The target is the bleomycin resistance protein of Auxenochlorella protothecoides. The site spans several strands and their neighbouring loops, and the binder is a 119-residue nanobody.

Target sequence: MSVLARLHPLTFCKPSLSIPHFRSRGLASSIAKFSRPAMLTPRILGAVPIVPVSSIKDSLTWYEKLGFVPRTDEDGDADNYALLTLGPVELHLRQVNSSEKLDAEANANGVYVRVEGLDALHDEFKGKGLSSLKGVQDTQWGMREFALSDPDGTLLRFGQIKTNS

Starting nanobody: QVQLVESGGGLVQAGGTLKLSCAASGSDSGFAWMAWYRQAPGKQRELVASISDAGRTDYADSVKGRFTISKDNAENTLYLRMNSLKPEDTAVYYCKARDIENLEYVDYWGQGTQVTVSS

Predicted complex (target, then binder):
């Protein structure tokens, strides 16, 4: 009895993916040094939050106060989608369309950013006019953290592993 | 403890103007988000206007162009200026503030102020 199962492909909700010209320098040889190449062996490289926003332009201005830097190859798509970095951390902004309602009250999105030098970062933020910025506090889970809200209600938490003292 | 106290409601003729105030106290810093809601008799409470920490505003379609939300960061006071009032704007108006406490959102409501628009 053969059962023809229809494969349901996972539908990826993707940002526009353009593969830039990649100038490889030694990365492939480093991989070959540590393992035999496996054409089909996956490697998980990270996860990047995609934060819904009501206005890319306004949100870029706000996130730049935190030190995020936009990375765009062309200005033509910056109105709908932005790629931000802060050191090694990536975060994307997605413009909600006119058929979506971004309700800040119902926004359950959160982003957790691991940091070192948390108190120094908090001091930097205090001078930036971020009125929802809260003070650093200890958590039950061994972290020092602070939080603030982005303009659309996404809760940002910054945390550092608490050292003994 | 966070407290929200509304004022400025009252009776006004159609076409008139009112300014509502919501004085907020008891938070260590500003709020992440503040809003005005209203509830007319026999209807569900609805969002009228909101303003984020960064000053981004949103309005219900029924009030766009007539109502203006604003806040005074120094006094931690939320305002709603209501122009061209209609009998349909008759409701109890509530202030809402969203704070961050212990790294989570906490919401606070005022007791409401009555706005009555006569025809």
């Amino acid at each position: 009895m053969s059962v023809l199962a229809r494969l349901h492909p996972l539908t990826f909700c993707k940002p526009s993916l353009s593969i830039p010209h990649f100038r490889s320098r030694g990365l492939a040889s480093s991989i070959a040094k540590f393992s035999r190449p496996a054409m089909l062996t996956p490697r998980i490289l990270g996860a990047v939050p995609i934060v819904p926003v009501s206005s890319i332009k306004d949100s870029l201005t706000w996130y730049e106060k935190l030190g995020f830097v936009p990375r765009t190859d062309e200005d033509g798509d910056a109105d709908n989608y932005a790629l931000l970095t802060l050191g090694p951390v990536e975060l994307h902004l997605r413009q909600v369309n006119s058929s979506e309602k971004l309700d800040a009250e119902a926004n359950a999105n959160g982003v957790y950013v691991r940091v070192e030098g948390l108190d120094a970062l908090h001091d930097e933020f205090k001078g930036k006019g971020l009125s929802s910025l809260k003070g650093v506090q200890d958590t039950q889970w061994g972290m020092r953290e602070f939080a603030l809200s982005d303009p659309d209600g996404t809760l940002l938490r910054f945390g550092q592993i608490k050292t003994n003292s | 403890q966070v407290q929200l106290v509304e004022s400025g409601g009252g009776l006004v003729q159609a076409g008139g103007t009112l300014k509502l105030s919501c004085a907020a106290s008891g938070s260590d810093s500003g709020f992440a988000w503040m809003a005005w809601y209203r509830q007319a008799p026999g209807k569900q409470r609805e969002l009228v206007a909101s303003i984020s920490d960064a000053g981004r505003t949103d309005y219900a379609d029924s009030v766009k162009g007539r109502f203006t939300i604003s806040k005074d960061n120094a006094e931690n006071t939320l305002y709603l200026r209501m122009n061209s009032l209609k009998p349909e704007d008759t409701a109890v108006y509530y202030c809402k503030a969203r704070d961050i406490e212990n790294l989570e959102y906490v919401d606070y409501w005022g007791q409401g102020t009555q706005v009555t628009v006569s025809s």

Numbering runs sequentially along each chain, with no antibody scheme. Every structure here, and every gain, loss or tie, is a computational estimate rather than a measurement. Each mutant is built on the best design so far and compared with it.

## Mutant 1: S29L/F31L

In the binder's CDR1, Ser29 hydrogen-bonds to target Lys134 and the backbone of Ser131 and Leu133, while Phe31 only grazes Ser132. Would S29L/F31L bind less well than the starting design?

Prediction: Yes, far less well. No reliable binding pose emerges. Leucine may be too bulky at 29, or Phe31 may support the loop's shape.

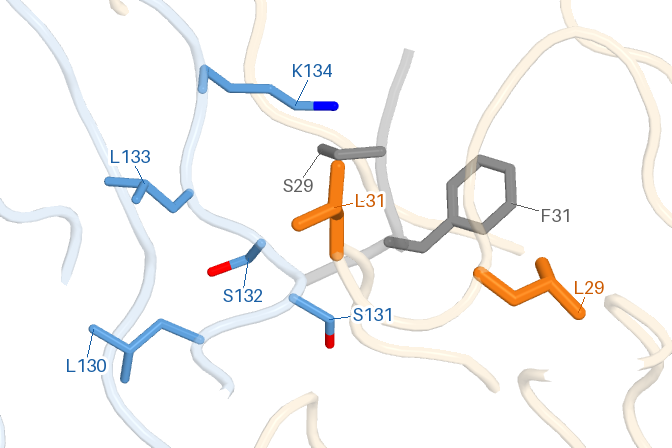
S29L/F31L overlaid on the earlier pose near target Ser131 and Lys134, with old side chains gray, new ones orange and target residues blue. The close-ups each come from a single predicted structure, whose polar contacts are dashed; the text counts only contacts that most of the models share.

## Mutant 2: S52P/I100F

Binder Ser52 in CDR2 rests against target Pro151, and Ile100 in CDR3 nestles against target Lys134, Ala147, Leu148 and Leu155. Which tag fits S52P/I100F: better, worse or tie?

Prediction: Worse, by a wide margin. The nanobody cannot be placed with confidence. Proline could distort CDR2, or phenylalanine could overfill isoleucine's space.

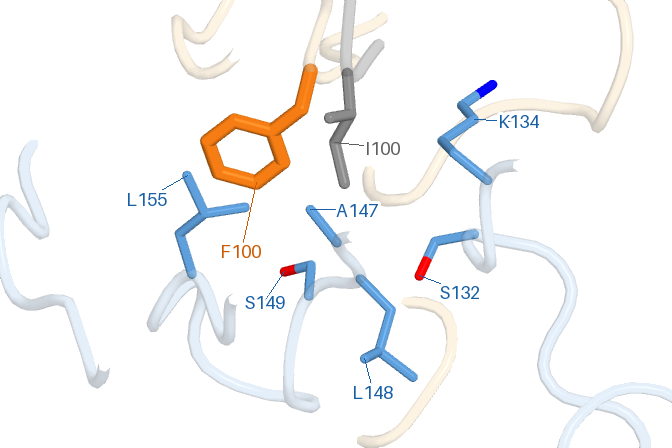
I100F overlaid on the earlier pose near target Ala147, Leu148 and Leu155.

## Mutant 3: G30L/R56K

Binder Gly30 shares a backbone hydrogen bond with target Ser131. Arg56 in CDR2 touches target Ser54 and forms salt bridges with Asp58 and Asp152. Is binding better or worse after G30L/R56K?

Prediction: Worse. Leu30 leans on Ser131 without the backbone bond, and Lys56 hydrogen-bonds to Ser54 but forms no salt bridge. Binder Asp53 also loses its bond to Ser131's backbone, and Leu103 its packing against target Arg157. Either mutation could be responsible.

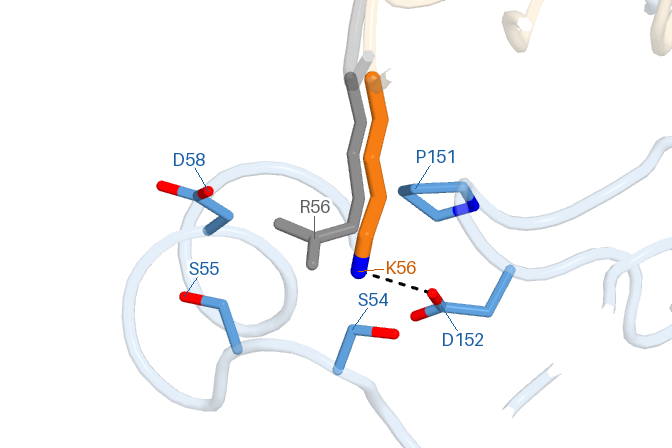
R56K near target Ser54, Asp58 and Asp152.

## Mutant 4: R98Y

Arg98 in CDR3 lies against target Glu105 and hydrogen-bonds to the backbone of Ala104 and Glu105. Does R98Y do anything to binding at all?

Prediction: Yes, it weakens it greatly. No convincing pose remains. Tyrosine probably cannot replace arginine's flexible reach, hydrogen-bond donors and positive charge beside a glutamate.

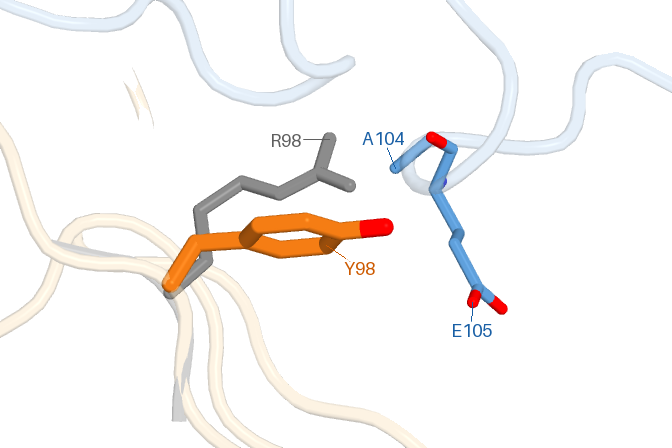
R98Y overlaid on the earlier pose near target Ala104 and Glu105.

## Mutant 5: G30S/N102S

Binder Gly30 meets target Ser131 backbone to backbone, and Asn102 in CDR3 just brushes target Gln137. Does G30S/N102S leave binding unchanged?

Prediction: No, binding drops sharply. The pose becomes uncertain. CDR1 may need a backbone shape that glycine adopts most easily, though N102S could also contribute.

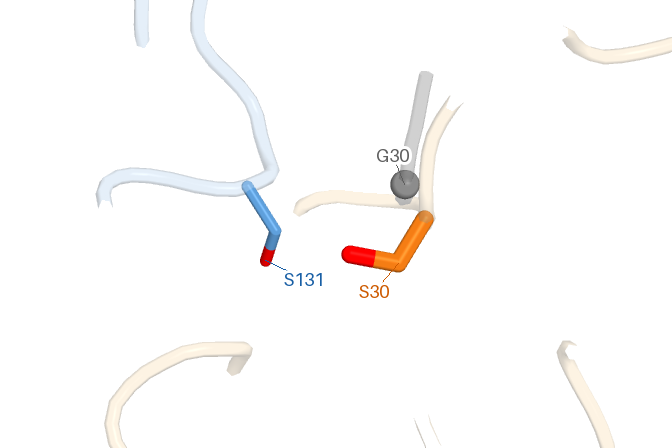
G30S overlaid on the earlier pose near target Ser131.

## Mutant 6: W33R

Trp33 in CDR1 sits against target Ala104 and Glu105. Is W33R a gain-of-affinity mutation?

Prediction: Yes, affinity improves. Arg33 keeps that packing and adds a hydrogen bond to the backbone of target Pro151. Framework Tyr37 and Leu47 now pack against Glu105, and binder Arg56 shifts its packing from target Ser54 to Pro151. Binder Ala54 leaves Pro151, and Arg98 loses its bond to Ala104. A long, positive hydrogen-bond donor plausibly suits this acidic neighbourhood. W33R is carried forward.

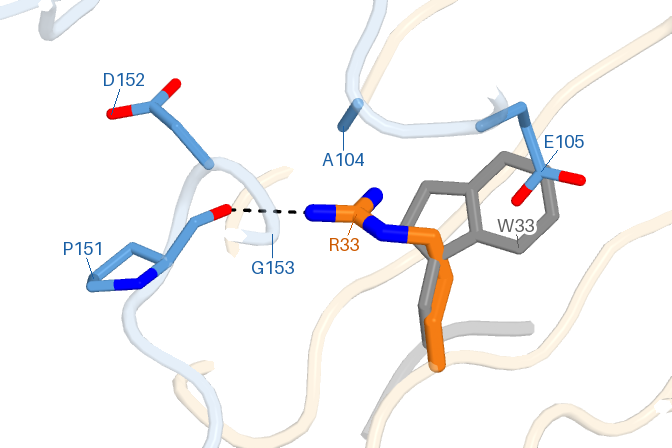
W33R near target Ala104, Glu105 and Pro151.

## Mutant 7: D58N/N102D

The binder's own Asp58, in CDR2, has no lasting target contact, and Asn102 skims target Gln137. Would D58N/N102D bind less well than the best design so far?

Prediction: Yes, less well. Asn58 hardly reaches target Ala104, and Asp102 still skims Gln137. Target Lys134 loses its bond to binder Ser27 but gains packing from Ile100, while binder Arg56 gains a bond to target Ser54. These mixed shifts do not clearly explain the decline.

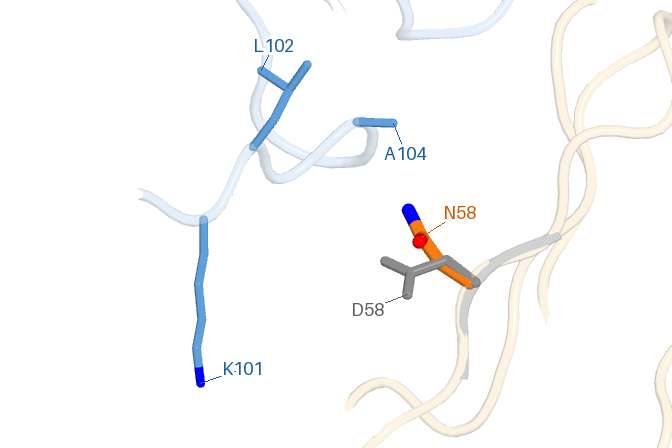
Binder D58N near target Lys101, Leu102 and Ala104.

## Mutant 8: R56H

Binder Arg56 now touches target Pro151 and pairs with target Asp58 and Asp152. Is R56H better, worse or a tie?

Prediction: A tie. His56 stays against Pro151 without the salt bridges, suggesting that they add little, perhaps because water competes for these charges.

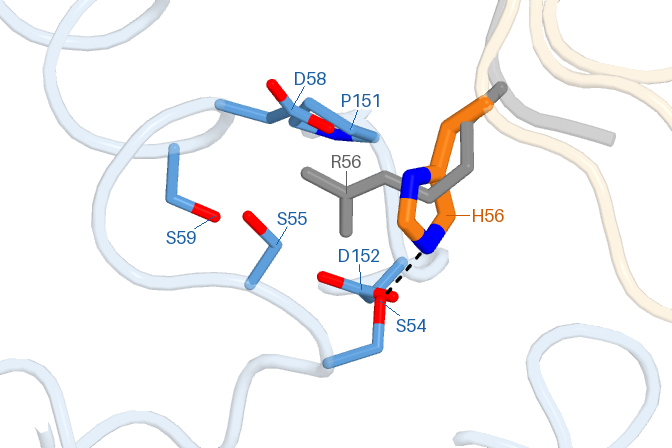
R56H near target Asp58, Pro151 and Asp152.

## Mutant 9: R56K

The best design so far retains Arg56, with the same packing and salt bridges. Would it bind better or worse after R56K alone?

Prediction: Neither, it should be similar. Lys56 lies against target Pro151 and Asp152, forming a salt bridge with the latter. This tolerance points to G30L as the likelier problem in mutant 3, although that design lacks Arg33.

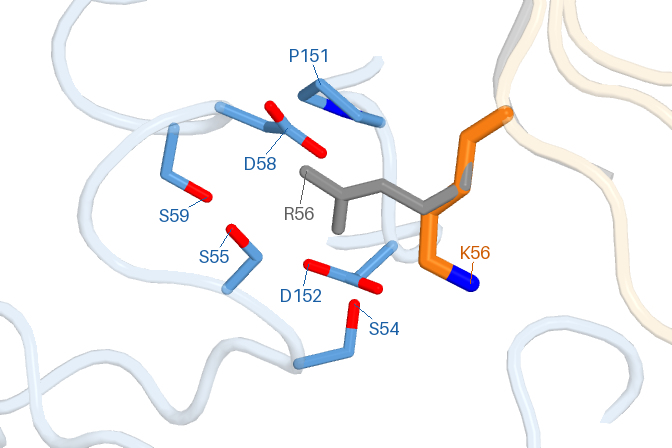
R56K near target Asp58, Pro151 and Asp152.

## Mutant 10: K96T/R98H

In CDR3, Lys96 forms a salt bridge with target Glu105, and Arg98 hydrogen-bonds to that residue's backbone. Does K96T/R98H affect binding at all?

Prediction: Yes, it weakens it severely. No dependable pose is found. Both replacements are shorter and largely uncharged, so Glu105 probably loses its CDR3 partners. Lys96's separate share is unknown.

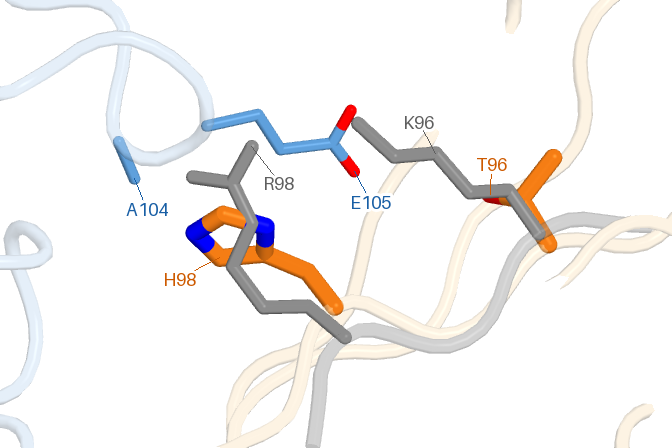
K96T/R98H near target Ala104 and Glu105.

## Mutant 11: L103I

Leu103 in CDR3 rests on target Glu145 and Phe146, and its backbone hydrogen-bonds to Arg157. Does L103I leave binding unchanged?

Prediction: No, binding falls steeply. The nanobody has no well-defined placement. Isoleucine is the same size but branches closer to the backbone, which may spoil the fit against the strands or strain the loop.

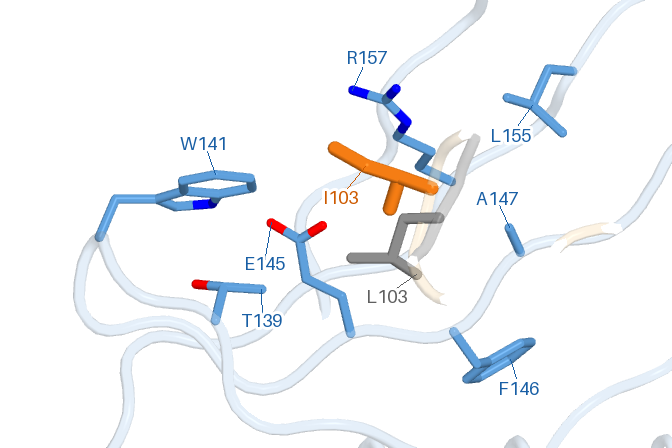
L103I overlaid on the earlier pose near target Glu145, Phe146 and Arg157.

## Mutant 12: D53H/E104Y

Asp53 in CDR2 hydrogen-bonds to the side chains and backbone of target Ser131 and Ser132. Glu104 in CDR3 lightly touches target Leu155 and Arg157. Does D53H/E104Y bring a gain in affinity?

Prediction: No, it greatly reduces affinity. His53 lies against target Trp62, Ser132, Ser149 and Asp150, bonding to the backbone of the last two, while Tyr104 stays peripheral. Losing aspartate's bonds to the serines is the likelier cause, though neither mutation is tested alone.

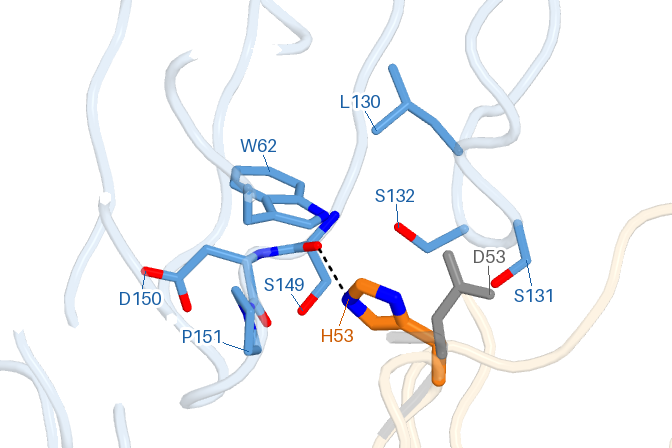
D53H near target Trp62, Ser131, Ser132, Ser149 and Asp150.

## Mutant 13: S29L/G30R

Binder Ser29 hydrogen-bonds to target Lys134, and Gly30 to the backbone of Ser131. Would S29L/G30R bind less well than the best design so far?

Prediction: Yes, much less well. There is no trustworthy pose to inspect. As may happen in mutants 1 and 3, larger side chains could crowd CDR1's close approach to the target.

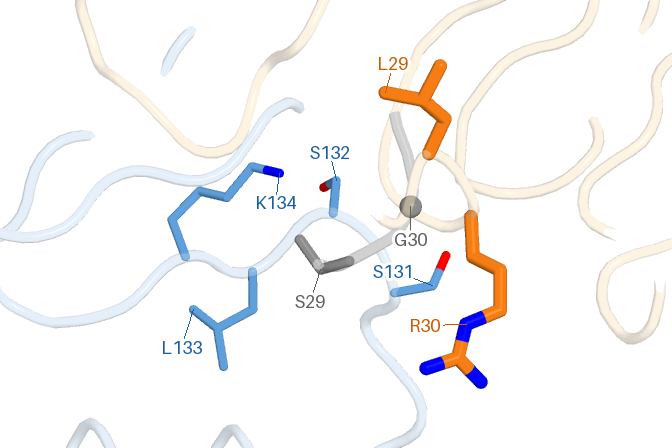
S29L/G30R overlaid on the earlier pose near target Ser131 and Lys134.

## Mutant 14: D99T/N102L

In CDR3, Asp99 forms a salt bridge with target Lys134, and Asn102 grazes target Gln137. How would you tag D99T/N102L: better, worse or tie?

Prediction: Far worse. Thr99 offers Lys134 only a neutral hydrogen bond, and binder Ser27 loses its bond to that lysine. Leu102 remains marginal, and binder Arg56 gains a bond to target Ser54. The lost charge pair is a plausible cause, but every mutant altering Asn102 also fares worse, so it may matter too.

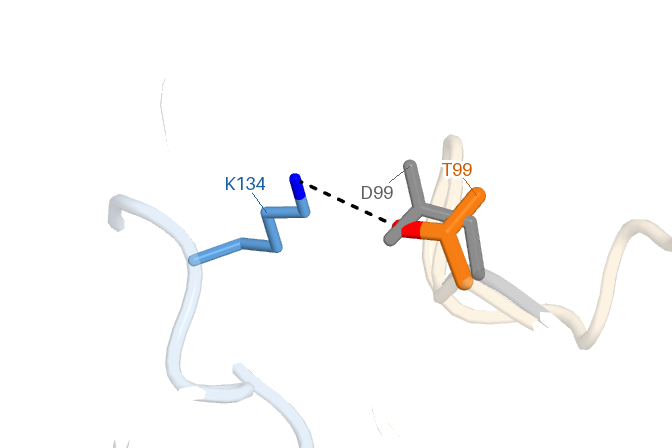
D99T near target Lys134.

## Mutant 15: S29G/E101V

Binder Ser29 hydrogen-bonds to target Lys134, while Glu101 in CDR3 makes no persistent contact. Is binding better or worse after S29G/E101V?

Prediction: Better. Gly29 only brushes target Ser131 and Lys134, but the backbone of binder Asp28 now bonds to Lys134. Val101 has no lasting contact either. Glycine may let CDR1 settle differently, though an indirect effect of valine is possible. Both mutations are carried forward.

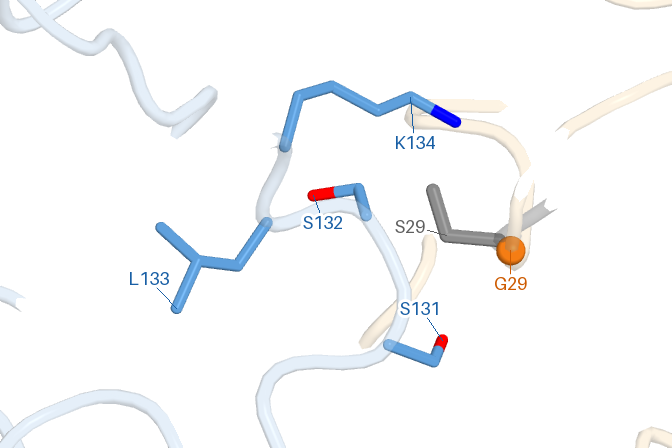
S29G near target Ser131 and Lys134.

## What this target wants

The best design overall is S29G/W33R/E101V, predicted to bind far better than the start, with moderate confidence in its modelled interface.

Final nanobody: QVQLVESGGGLVQAGGTLKLSCAASGSDGGFARMAWYRQAPGKQRELVASISDAGRTDYADSVKGRFTISKDNAENTLYLRMNSLKPEDTAVYYCKARDIVNLEYVDYWGQGTQVTVSS

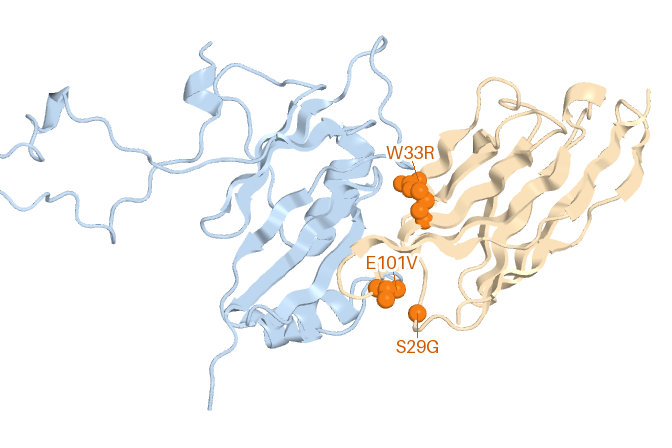
The final complex, with the target pale blue, the binder pale orange and side chains that differ from the start as orange spheres.

The predictions favor long, positive binder side chains around target Ala104 and Glu105: Arg33, Arg98 and probably Lys96, supported by framework Tyr37 and Leu47. At the target's Ser131 to Lys134 loop, they favor binder Asp53 and Asp99, a small residue at 29 and glycine at 30, although this evidence comes from paired mutations.

Against the target's strands, binder Ile100 and Leu103 supply aliphatic packing, while the untested Tyr105 both packs and hydrogen-bonds. Binder position 56 is forgiving, accepting arginine, lysine or histidine beside target Pro151.

The predictions argue against adding bulk at binder positions 29 and 30, removing the charges that face target Glu105 and Lys134, or reshaping CDR3's hydrophobic residues, even by as little as leucine to isoleucine.